The target is a YlxR domain-containing protein from Chloroflexota.

Target sequence: MMSPKHIPLRTCVQCRQVKPKRELVRVVRSPQGTVEVDERGKAAGRGAYLCRNRVCWERALAGDRLGHALEIKISATDRERLAEYSCRFPAVEQEPADREKGERAAALAES

Starting nanobody (VHH), numbered sequentially along the chain: QVQLQESGGGLVQAGGSLRLSCAASGSNFRIIAMGWYRQAPGKQRELLASITSYGETYYADSVKDRFTISRDNAKNTVYLQINSLKPEDTAVYYCNSKVLLRGWKFRDYWGQGTQVTVSS

The predicted pose of the binder on its target:
Amino acid sequence: MMSPKHIPLRTCVQCRQVKPKRELVRVVRSPQGTVEVDERGKAAGRGAYLCRNRVCWERALAGDRLGHALEIKISATDRERLAEYSCRFPAVEQEPADREKGERAAALAES
Amino acid sequence: QVQLQESGGGLVQAGGSLRLSCAASGSNFRIIAMGWYRQAPGKQRELLASITSYGETYYADSVKDRFTISRDNAKNTVYLQINSLKPEDTAVYYCNSKVLLRGWKFRDYWGQGTQVTVSS
């Protein structure tokens, strides 16, 4: 079934890229002040979006952009749960493979 | 610092199965996820499966129906059951762990790899 092409777009709070909403994860500050993943995109509260990739989540958890967007200091417990959630995303290459060709297979595995 | 030791690889006929194990050891670390990757000669390493400390799993589409990851948190050990093996599954299989560091960064640690060879 074909429909008019009008796909909801959102901006990743970390990398600032605009993407279809389905390619992002919504993270919300609940009315109770907890920060959690909103898989369905319908939870009440202030939300922000992150890419479904490891780099954006690592940077968001290490930095301040997510907390600023949600207007809260994210608790250690909530950061830990967010870190664990992010491990489901596929690794993307962080280093050139040719840089590690002459060393070890384990070093190549880090990409 | 974390050290990972894989085991369970080997030679197996097509259609067969193997169970890979990876034990993490070392001092004072917090592992938040473990997973399995593979790399065939001349190819990029690919993530196959991962599991978090609370048990949530992820699988690459290419192996979703055939591979199962599990974890024993008390032992810091992860297992990968690999079934219905095909010659294209031949690769070095690597265990990975993600360890939480100060400042909410995490670092990957890698095992040395275990060879899986599937004969037709």

All structures and binding effects described here are computed predictions, and none has been measured.

Gly103Asp seems to leave predicted affinity intact. The binder's Gly103, in CDR3, only grazes target Ala62, and the aspartate does the same. The added charge apparently finds nothing to pair with or push against, and the starting design remains the current lead.

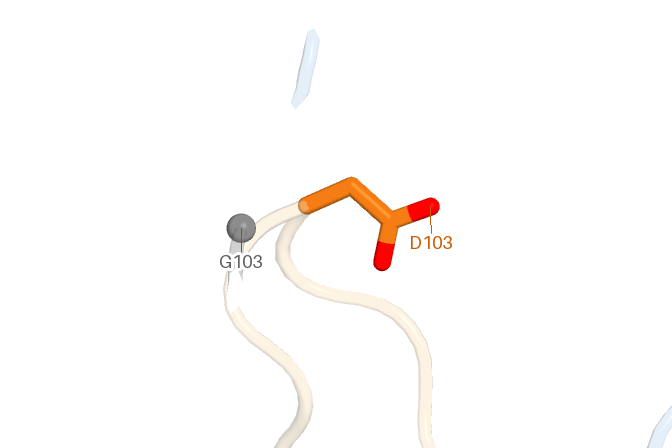
Gly103Asp, with the old side chain in gray and the new one in orange; target residues, blue in these close-ups, are too distant to appear here. In every panel, a dashed line is a polar contact in that particular model; the description keeps to bonds found in a majority of the models.

Under Tyr58Phe, computed affinity for the target holds steady. The CDR2 tyrosine lies against target Arg88, and phenylalanine keeps that contact. This suggests that the ring does the work and the hydroxyl adds little. Tyr58 is retained.

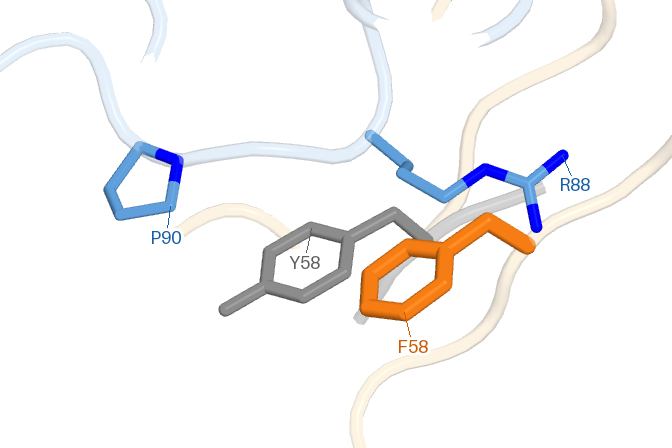
Tyr58Phe beside target Arg88 and Pro90.

Benchmarked against the current lead, the Asp108Gln variant ranks lower for predicted binding. The binder's Asp108, in CDR3, forms a salt bridge with target Arg54, which a neutral amide cannot reproduce. Losing that pairing is a plausible cause, but the variant cannot be placed reliably on the target, so its contacts are uncertain. Asp108 stays.

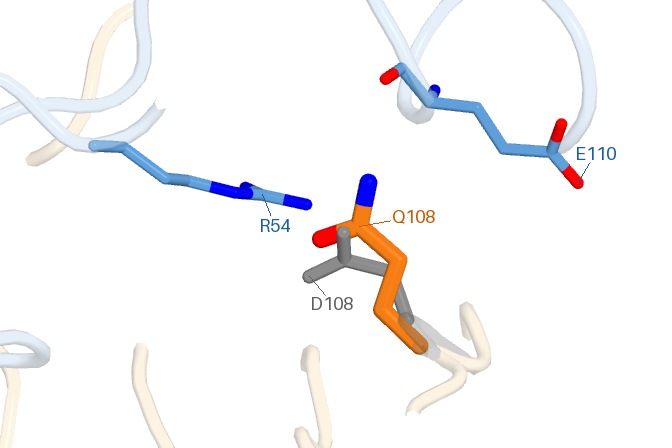
Asp108Gln laid onto the earlier design's pose, with target Arg54 and Glu110.

After Met34Arg, the binder is expected to show a gain in affinity over the current lead. Neither methionine nor arginine at this CDR1 position touches the target consistently. The binder settles differently, but the contacts do not explain the gain. The Met34Arg variant becomes the current lead.

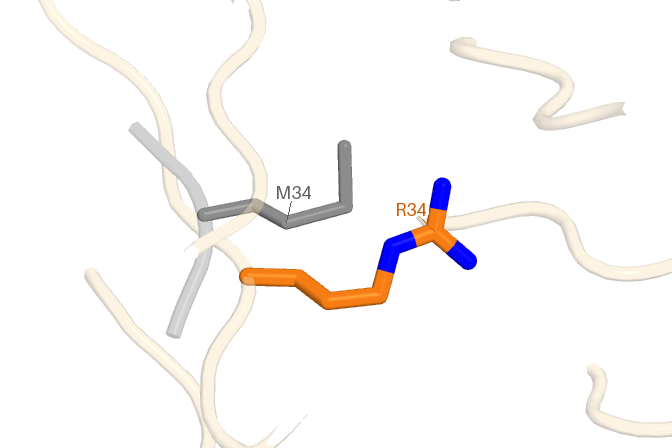
Met34Arg, with no target residue near enough to be drawn.

Tyr54Arg leaves the nanobody a stronger binder in the prediction. The CDR2 tyrosine rests against target Arg81 and Glu84. Arginine keeps those contacts and adds salt bridges to target Glu80 and Glu84, although it brings its positive charge near Arg81.

As the binder moves, its Ile32 loses contact with Glu84, and its Glu56 gives up both a salt bridge to target Arg88 and an unfavorable approach to target Glu39. Pairing with the acidic residues of the helix appears to outweigh the costs. Tyr54Arg joins Met34Arg in the current lead.

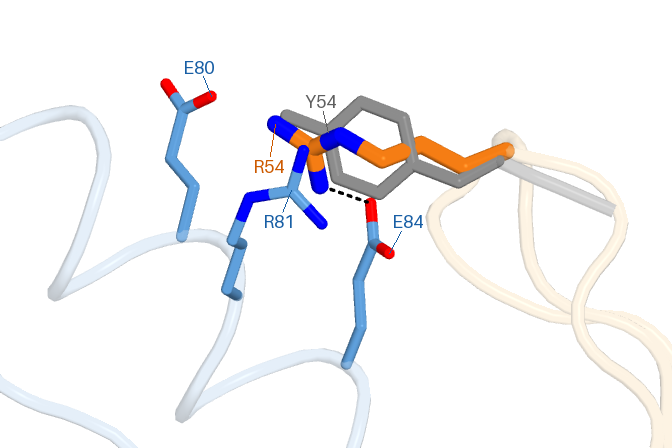
Tyr54Arg with target Glu80, Arg81 and Glu84, the old binder laid onto the new pose.

Arg30Lys seems to leave modelled affinity unchanged. The binder's Arg30, in CDR1, lies along target Glu80 and forms a salt bridge with it, and lysine does both as well. Either long, positively charged side chain appears to serve. The current lead keeps Arg30.

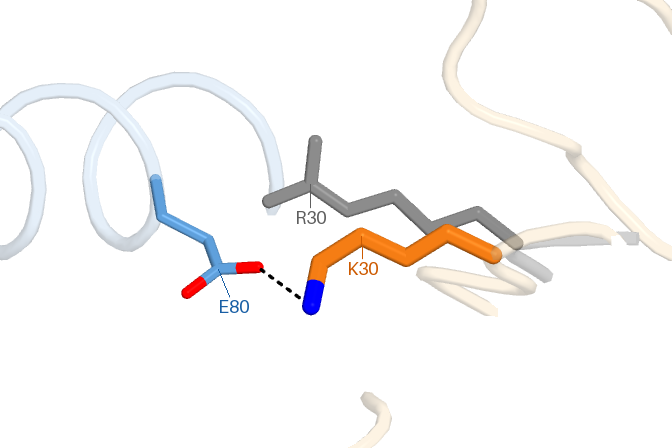
Arg30Lys beside target Glu80.

Under Glu56Tyr, predicted affinity goes down. In the current lead this CDR2 glutamate has no consistent partner on the target, and the tyrosine finds none either. The changes come elsewhere: the binder's Ile32 trades target Cys87 for Glu84, and its Lys98 comes to rest against target Arg54. These rearrangements do not clearly account for the loss. The substitution is dropped.

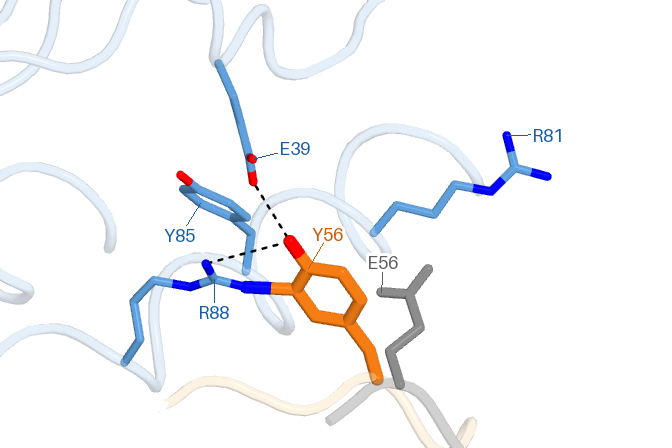
Glu56Tyr with target Glu39, Arg81, Tyr85 and Arg88.

Compared with the current lead, the Phe106Tyr variant ranks equally for computed binding. The binder's Phe106, in CDR3, contacts target Arg54, Glu58 and Ala83, and has a backbone hydrogen bond to Glu58. Tyrosine keeps the Arg54 contact but otherwise lies against target Cys87 and hydrogen bonds to the backbone of target Ser86. Nearby, the binder's Trp104 loses target Ala62 and Ala83. Gains and losses appear to cancel, and Phe106 stays.

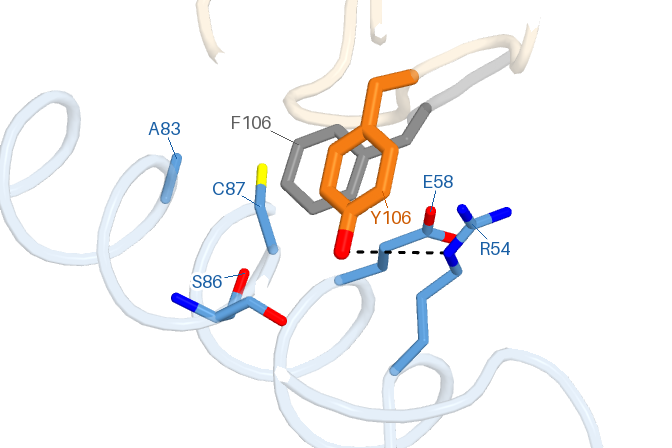
Phe106Tyr among target Arg54, Glu58, Ala83, Ser86 and Cys87.

After Ile32Gly, the binder is predicted to lose affinity relative to the current lead. The CDR1 isoleucine covers target Ala83 and Cys87, whereas glycine only brushes Glu84. The binder's Ala33 and Ser53 gain backbone hydrogen bonds to Glu84. However, its Arg54 loses the Glu80 salt bridge and its close contact with Glu84, and its Phe106 loses the hydrogen bond to target Glu58. The new bonds probably cannot make up for these losses and the missing hydrophobic side chain. Ile32 is kept.

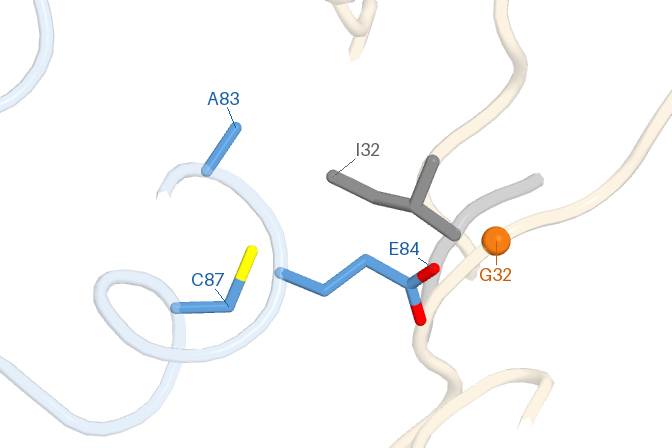
Ile32Gly with target Ala83, Glu84 and Cys87.

Asp108Arg leaves the nanobody a much weaker binder in the model. The salt bridge to target Arg54 gives way to a contact between like charges, although the new arginine does pair with target Glu58. In the altered pose, the binder's Lys98 also pairs with Glu58, its Leu47 reaches target Pro90, and its Trp104 leaves target Leu61, Ala62 and Ala83 for Ala76.

Together with Asp108Gln, this suggests that the position needs a negative charge facing target Arg54, and that pairing with Glu58 is a poor replacement. The variant is set aside.

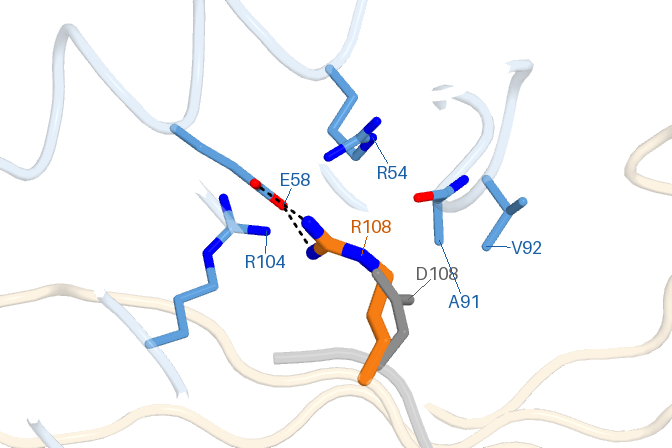
Asp108Arg with target Arg54, Glu58, Ala91, Val92 and Arg104, the old binder laid onto the new pose.

Arg54Gln in the binder seems to diminish predicted affinity. The CDR2 arginine forms salt bridges with target Glu80 and Glu84 and lies against Arg81, while glutamine makes only a glancing contact with Glu84. Removing the like charge beside Arg81 does not compensate. Since tyrosine also does less well here, a long, positively charged side chain is probably what this spot rewards. The binder keeps Arg54.

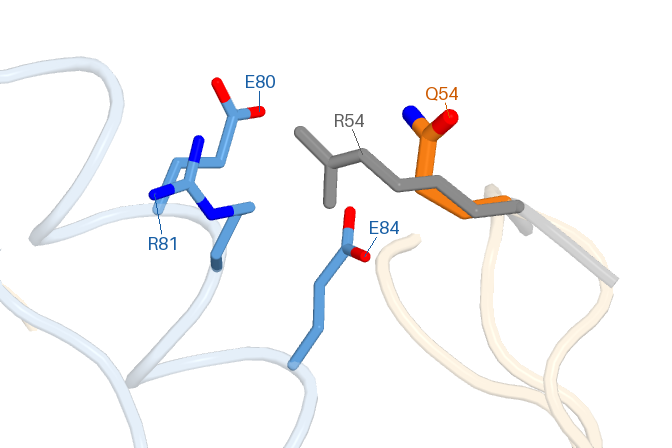
The binder's Arg54Gln with target Glu80, Arg81 and Glu84.

Under Lys105Arg, expected affinity holds steady. Both side chains sit at the edge of the CDR3 interface, just reaching target Glu58. The charge is conserved and the guanidinium group makes no new interaction, which fits the unchanged outcome. Lys105 remains in the current lead.

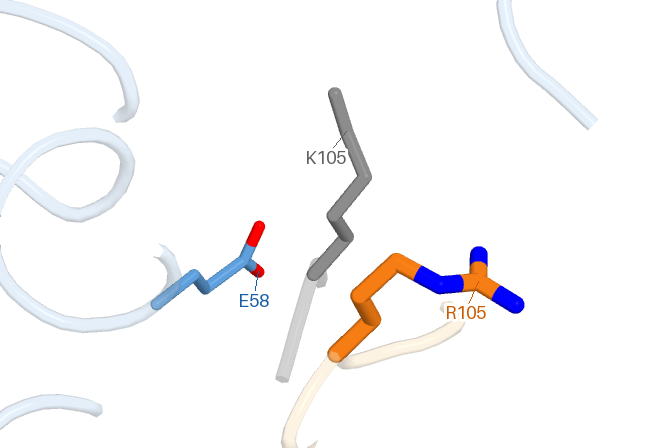
Lys105Arg near target Glu58.

Benchmarked against the current lead, the Ala33Leu variant ranks far lower for predicted binding. The CDR1 alanine sits against target Cys87. Leucine still touches it, but other binder residues lose contacts: Ile32 with Cys87, Arg54 with target Glu84, and Phe106 with target Arg54. With all three CDRs affected, the likely explanation is that the larger side chain props apart a closely fitted interface. Ala33 is retained.

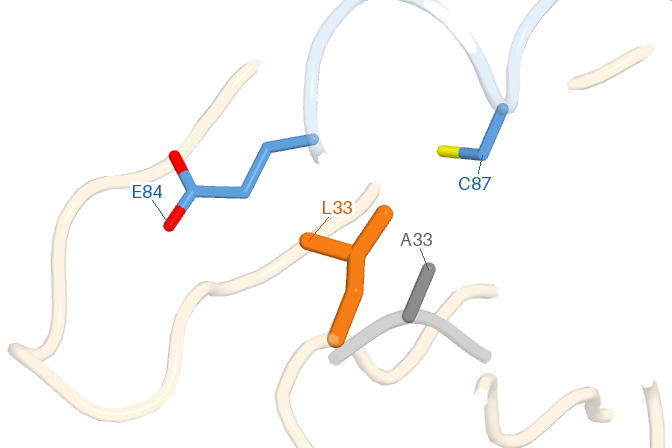
Ala33Leu against target Glu84 and Cys87.

After Thr52Arg, the binder is expected to show a large loss in affinity. The compact CDR2 threonine rests against target Glu84. Arginine forms no salt bridge with that glutamate and instead ends up near the like charge of target Arg88. The binder's Leu47 and Tyr58 both lose their contact with Arg88. Bulk and repulsion probably combine to disturb this part of the interface, and Thr52 stays.

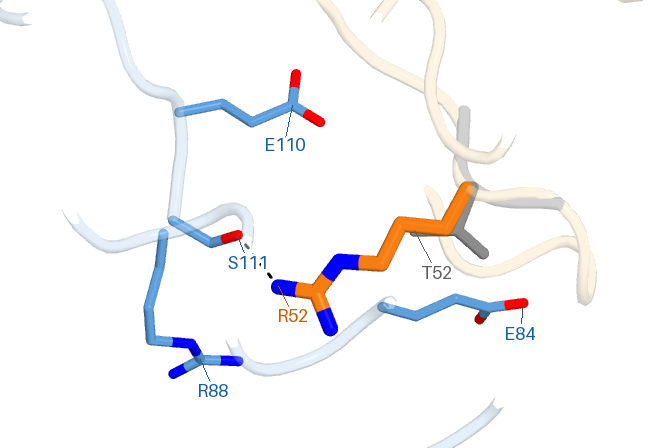
Thr52Arg with target Glu84, Arg88, Glu110 and Ser111, the old binder laid onto the new pose.

Asp108Glu leaves the nanobody an equally good binder by prediction. Glutamate preserves the salt bridge to target Arg54, and its longer side chain also lies against that arginine. Given the losses with glutamine and arginine, the negative charge appears to matter more than the exact length. The current lead keeps Asp108.

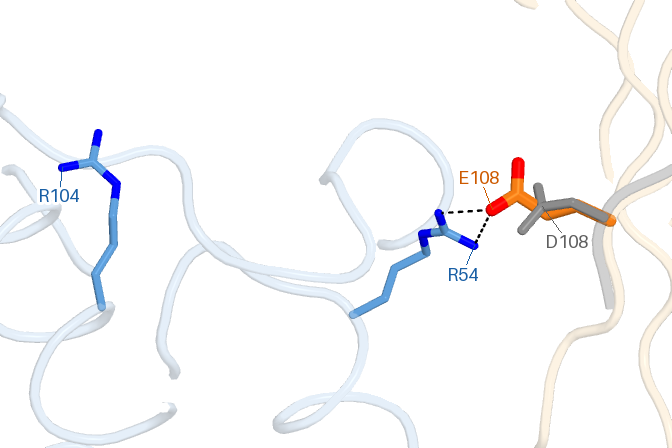
Asp108Glu with target Arg54 and Arg104.

Tyr58Arg seems to lower computed affinity. Like the tyrosine, the new arginine lies against target Arg88, but it now puts positive charges side by side. The binder's Glu56 gains a salt bridge to Arg88, while its Leu47 loses contact with that residue and its Arg54 loses the bridge to target Glu80. As phenylalanine is tolerated, a neutral aromatic ring looks like the better partner for Arg88. Tyr58 is kept.

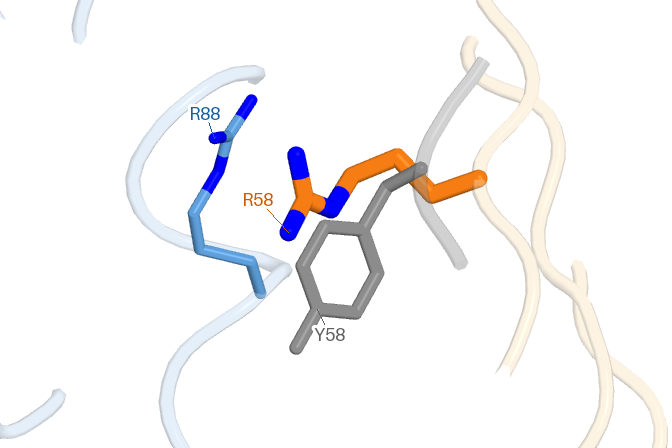
Tyr58Arg beside target Arg88.

Under Ile32Phe, modelled affinity goes down. Phenylalanine keeps the isoleucine's contacts with target Ala83 and Cys87 and adds Glu84, so the contacts alone do not explain the drop. The rigid ring may fit the helix less well as the binder adjusts around it. With glycine also weaker, a medium-sized aliphatic side chain seems to suit this position, and Ile32 stays.

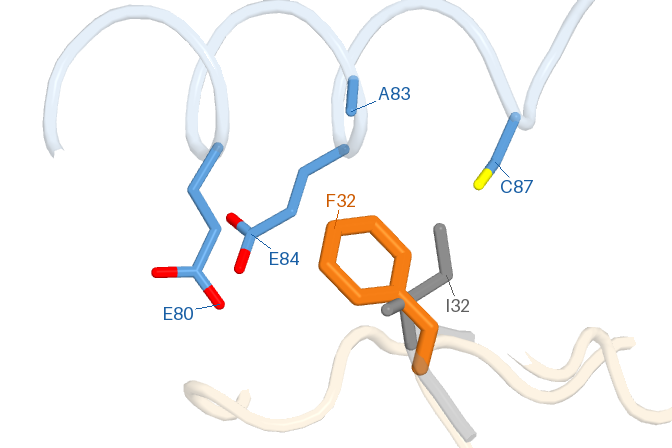
Ile32Phe with target Glu80, Ala83, Glu84 and Cys87, the old binder laid onto the new pose.

Set against the current lead, the Glu56Asp variant ranks equally for predicted binding. The glutamate has no regular target partner, and the shorter aspartate comes near the like charge of target Glu84 at no evident cost. Both acids fare better than tyrosine, though no direct contact shows why. Glu56 is retained.

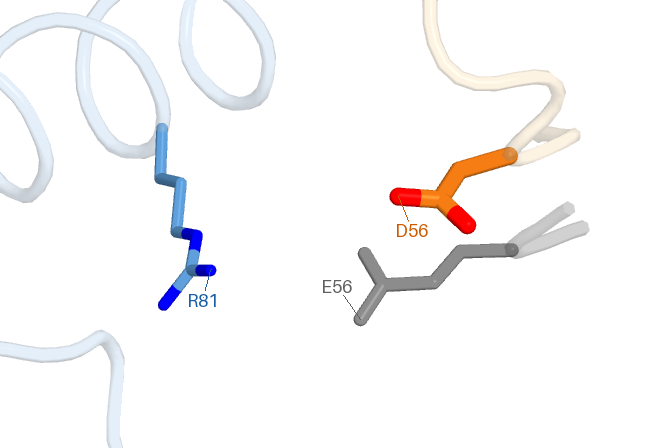
Glu56Asp near target Arg81.

After Lys98Phe, the binder is predicted to show a large gain in affinity over the current lead. The CDR3 lysine touches target Cys87 but holds its positive charge close to target Arg54. Phenylalanine removes that repulsion and fits against target Arg54, Glu58 and Cys87.

The binder reseats so that its framework Tyr37 meets target Pro90 and hydrogen bonds to the backbone of Ala91. Its Ile32 moves from Cys87 to target Glu84, its Arg54 loses the bridge to target Glu80, and its Trp104 leaves target Leu61. Charge relief, aromatic packing and the new framework contacts may all contribute, and this substitution alone cannot separate them. Lys98Phe is carried forward.

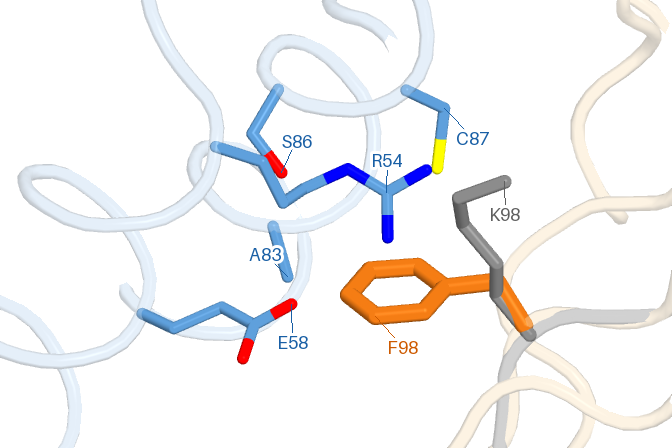
Lys98Phe among target Arg54, Glu58, Ala83, Ser86 and Cys87, the old binder laid onto the new pose.

The best design overall carries Met34Arg, Tyr54Arg and Lys98Phe. Its predicted binding is far better than that of the starting nanobody, and its interface is modelled with confidence.

Final sequence: QVQLQESGGGLVQAGGSLRLSCAASGSNFRIIARGWYRQAPGKQRELLASITSRGETYYADSVKDRFTISRDNAKNTVYLQINSLKPEDTAVYYCNSFVLLRGWKFRDYWGQGTQVTVSS

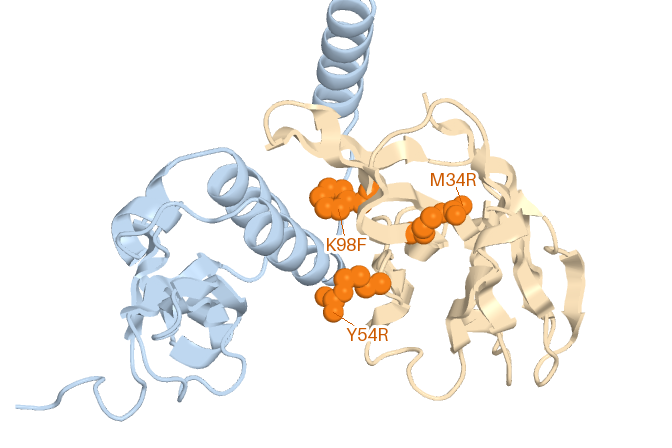
The final complex, with the target in pale blue, the binder in pale orange and the side chains that differ from the start as orange spheres.

Against this target, the predictions favor a binder that fits closely along the helical stretch from Ala76 to Arg88 and matches its charges locally. Target Glu80 and Glu84 call for positive side chains: arginine or lysine at binder position 30, and arginine at 54. Around target Ala83, Glu84 and Cys87, the preferred binder residues are modest in size, namely Ile32, Ala33 and Thr52. Target Arg88 is best met by tyrosine or phenylalanine at binder position 58.

On the neighboring helical surface, target Arg54 favors an acid at binder position 108 and phenylalanine over lysine at 98. Either phenylalanine or tyrosine serves at binder position 106. The binder's Trp104 and its framework residues Tyr37, Leu47 and Trp110 extend the modelled interface, the framework covering the target loop from Phe89 to Ala91, though none of these is tested by substitution. Arginine at binder position 34 and an acid at 56 are also favored, for reasons the contacts leave unclear.

The predictions argue against placing positive charge next to target Arg54 or Arg88, removing the acid at binder position 108, enlarging Ala33 or Thr52 to leucine or arginine respectively, and making position 32 much smaller or bulkier than isoleucine.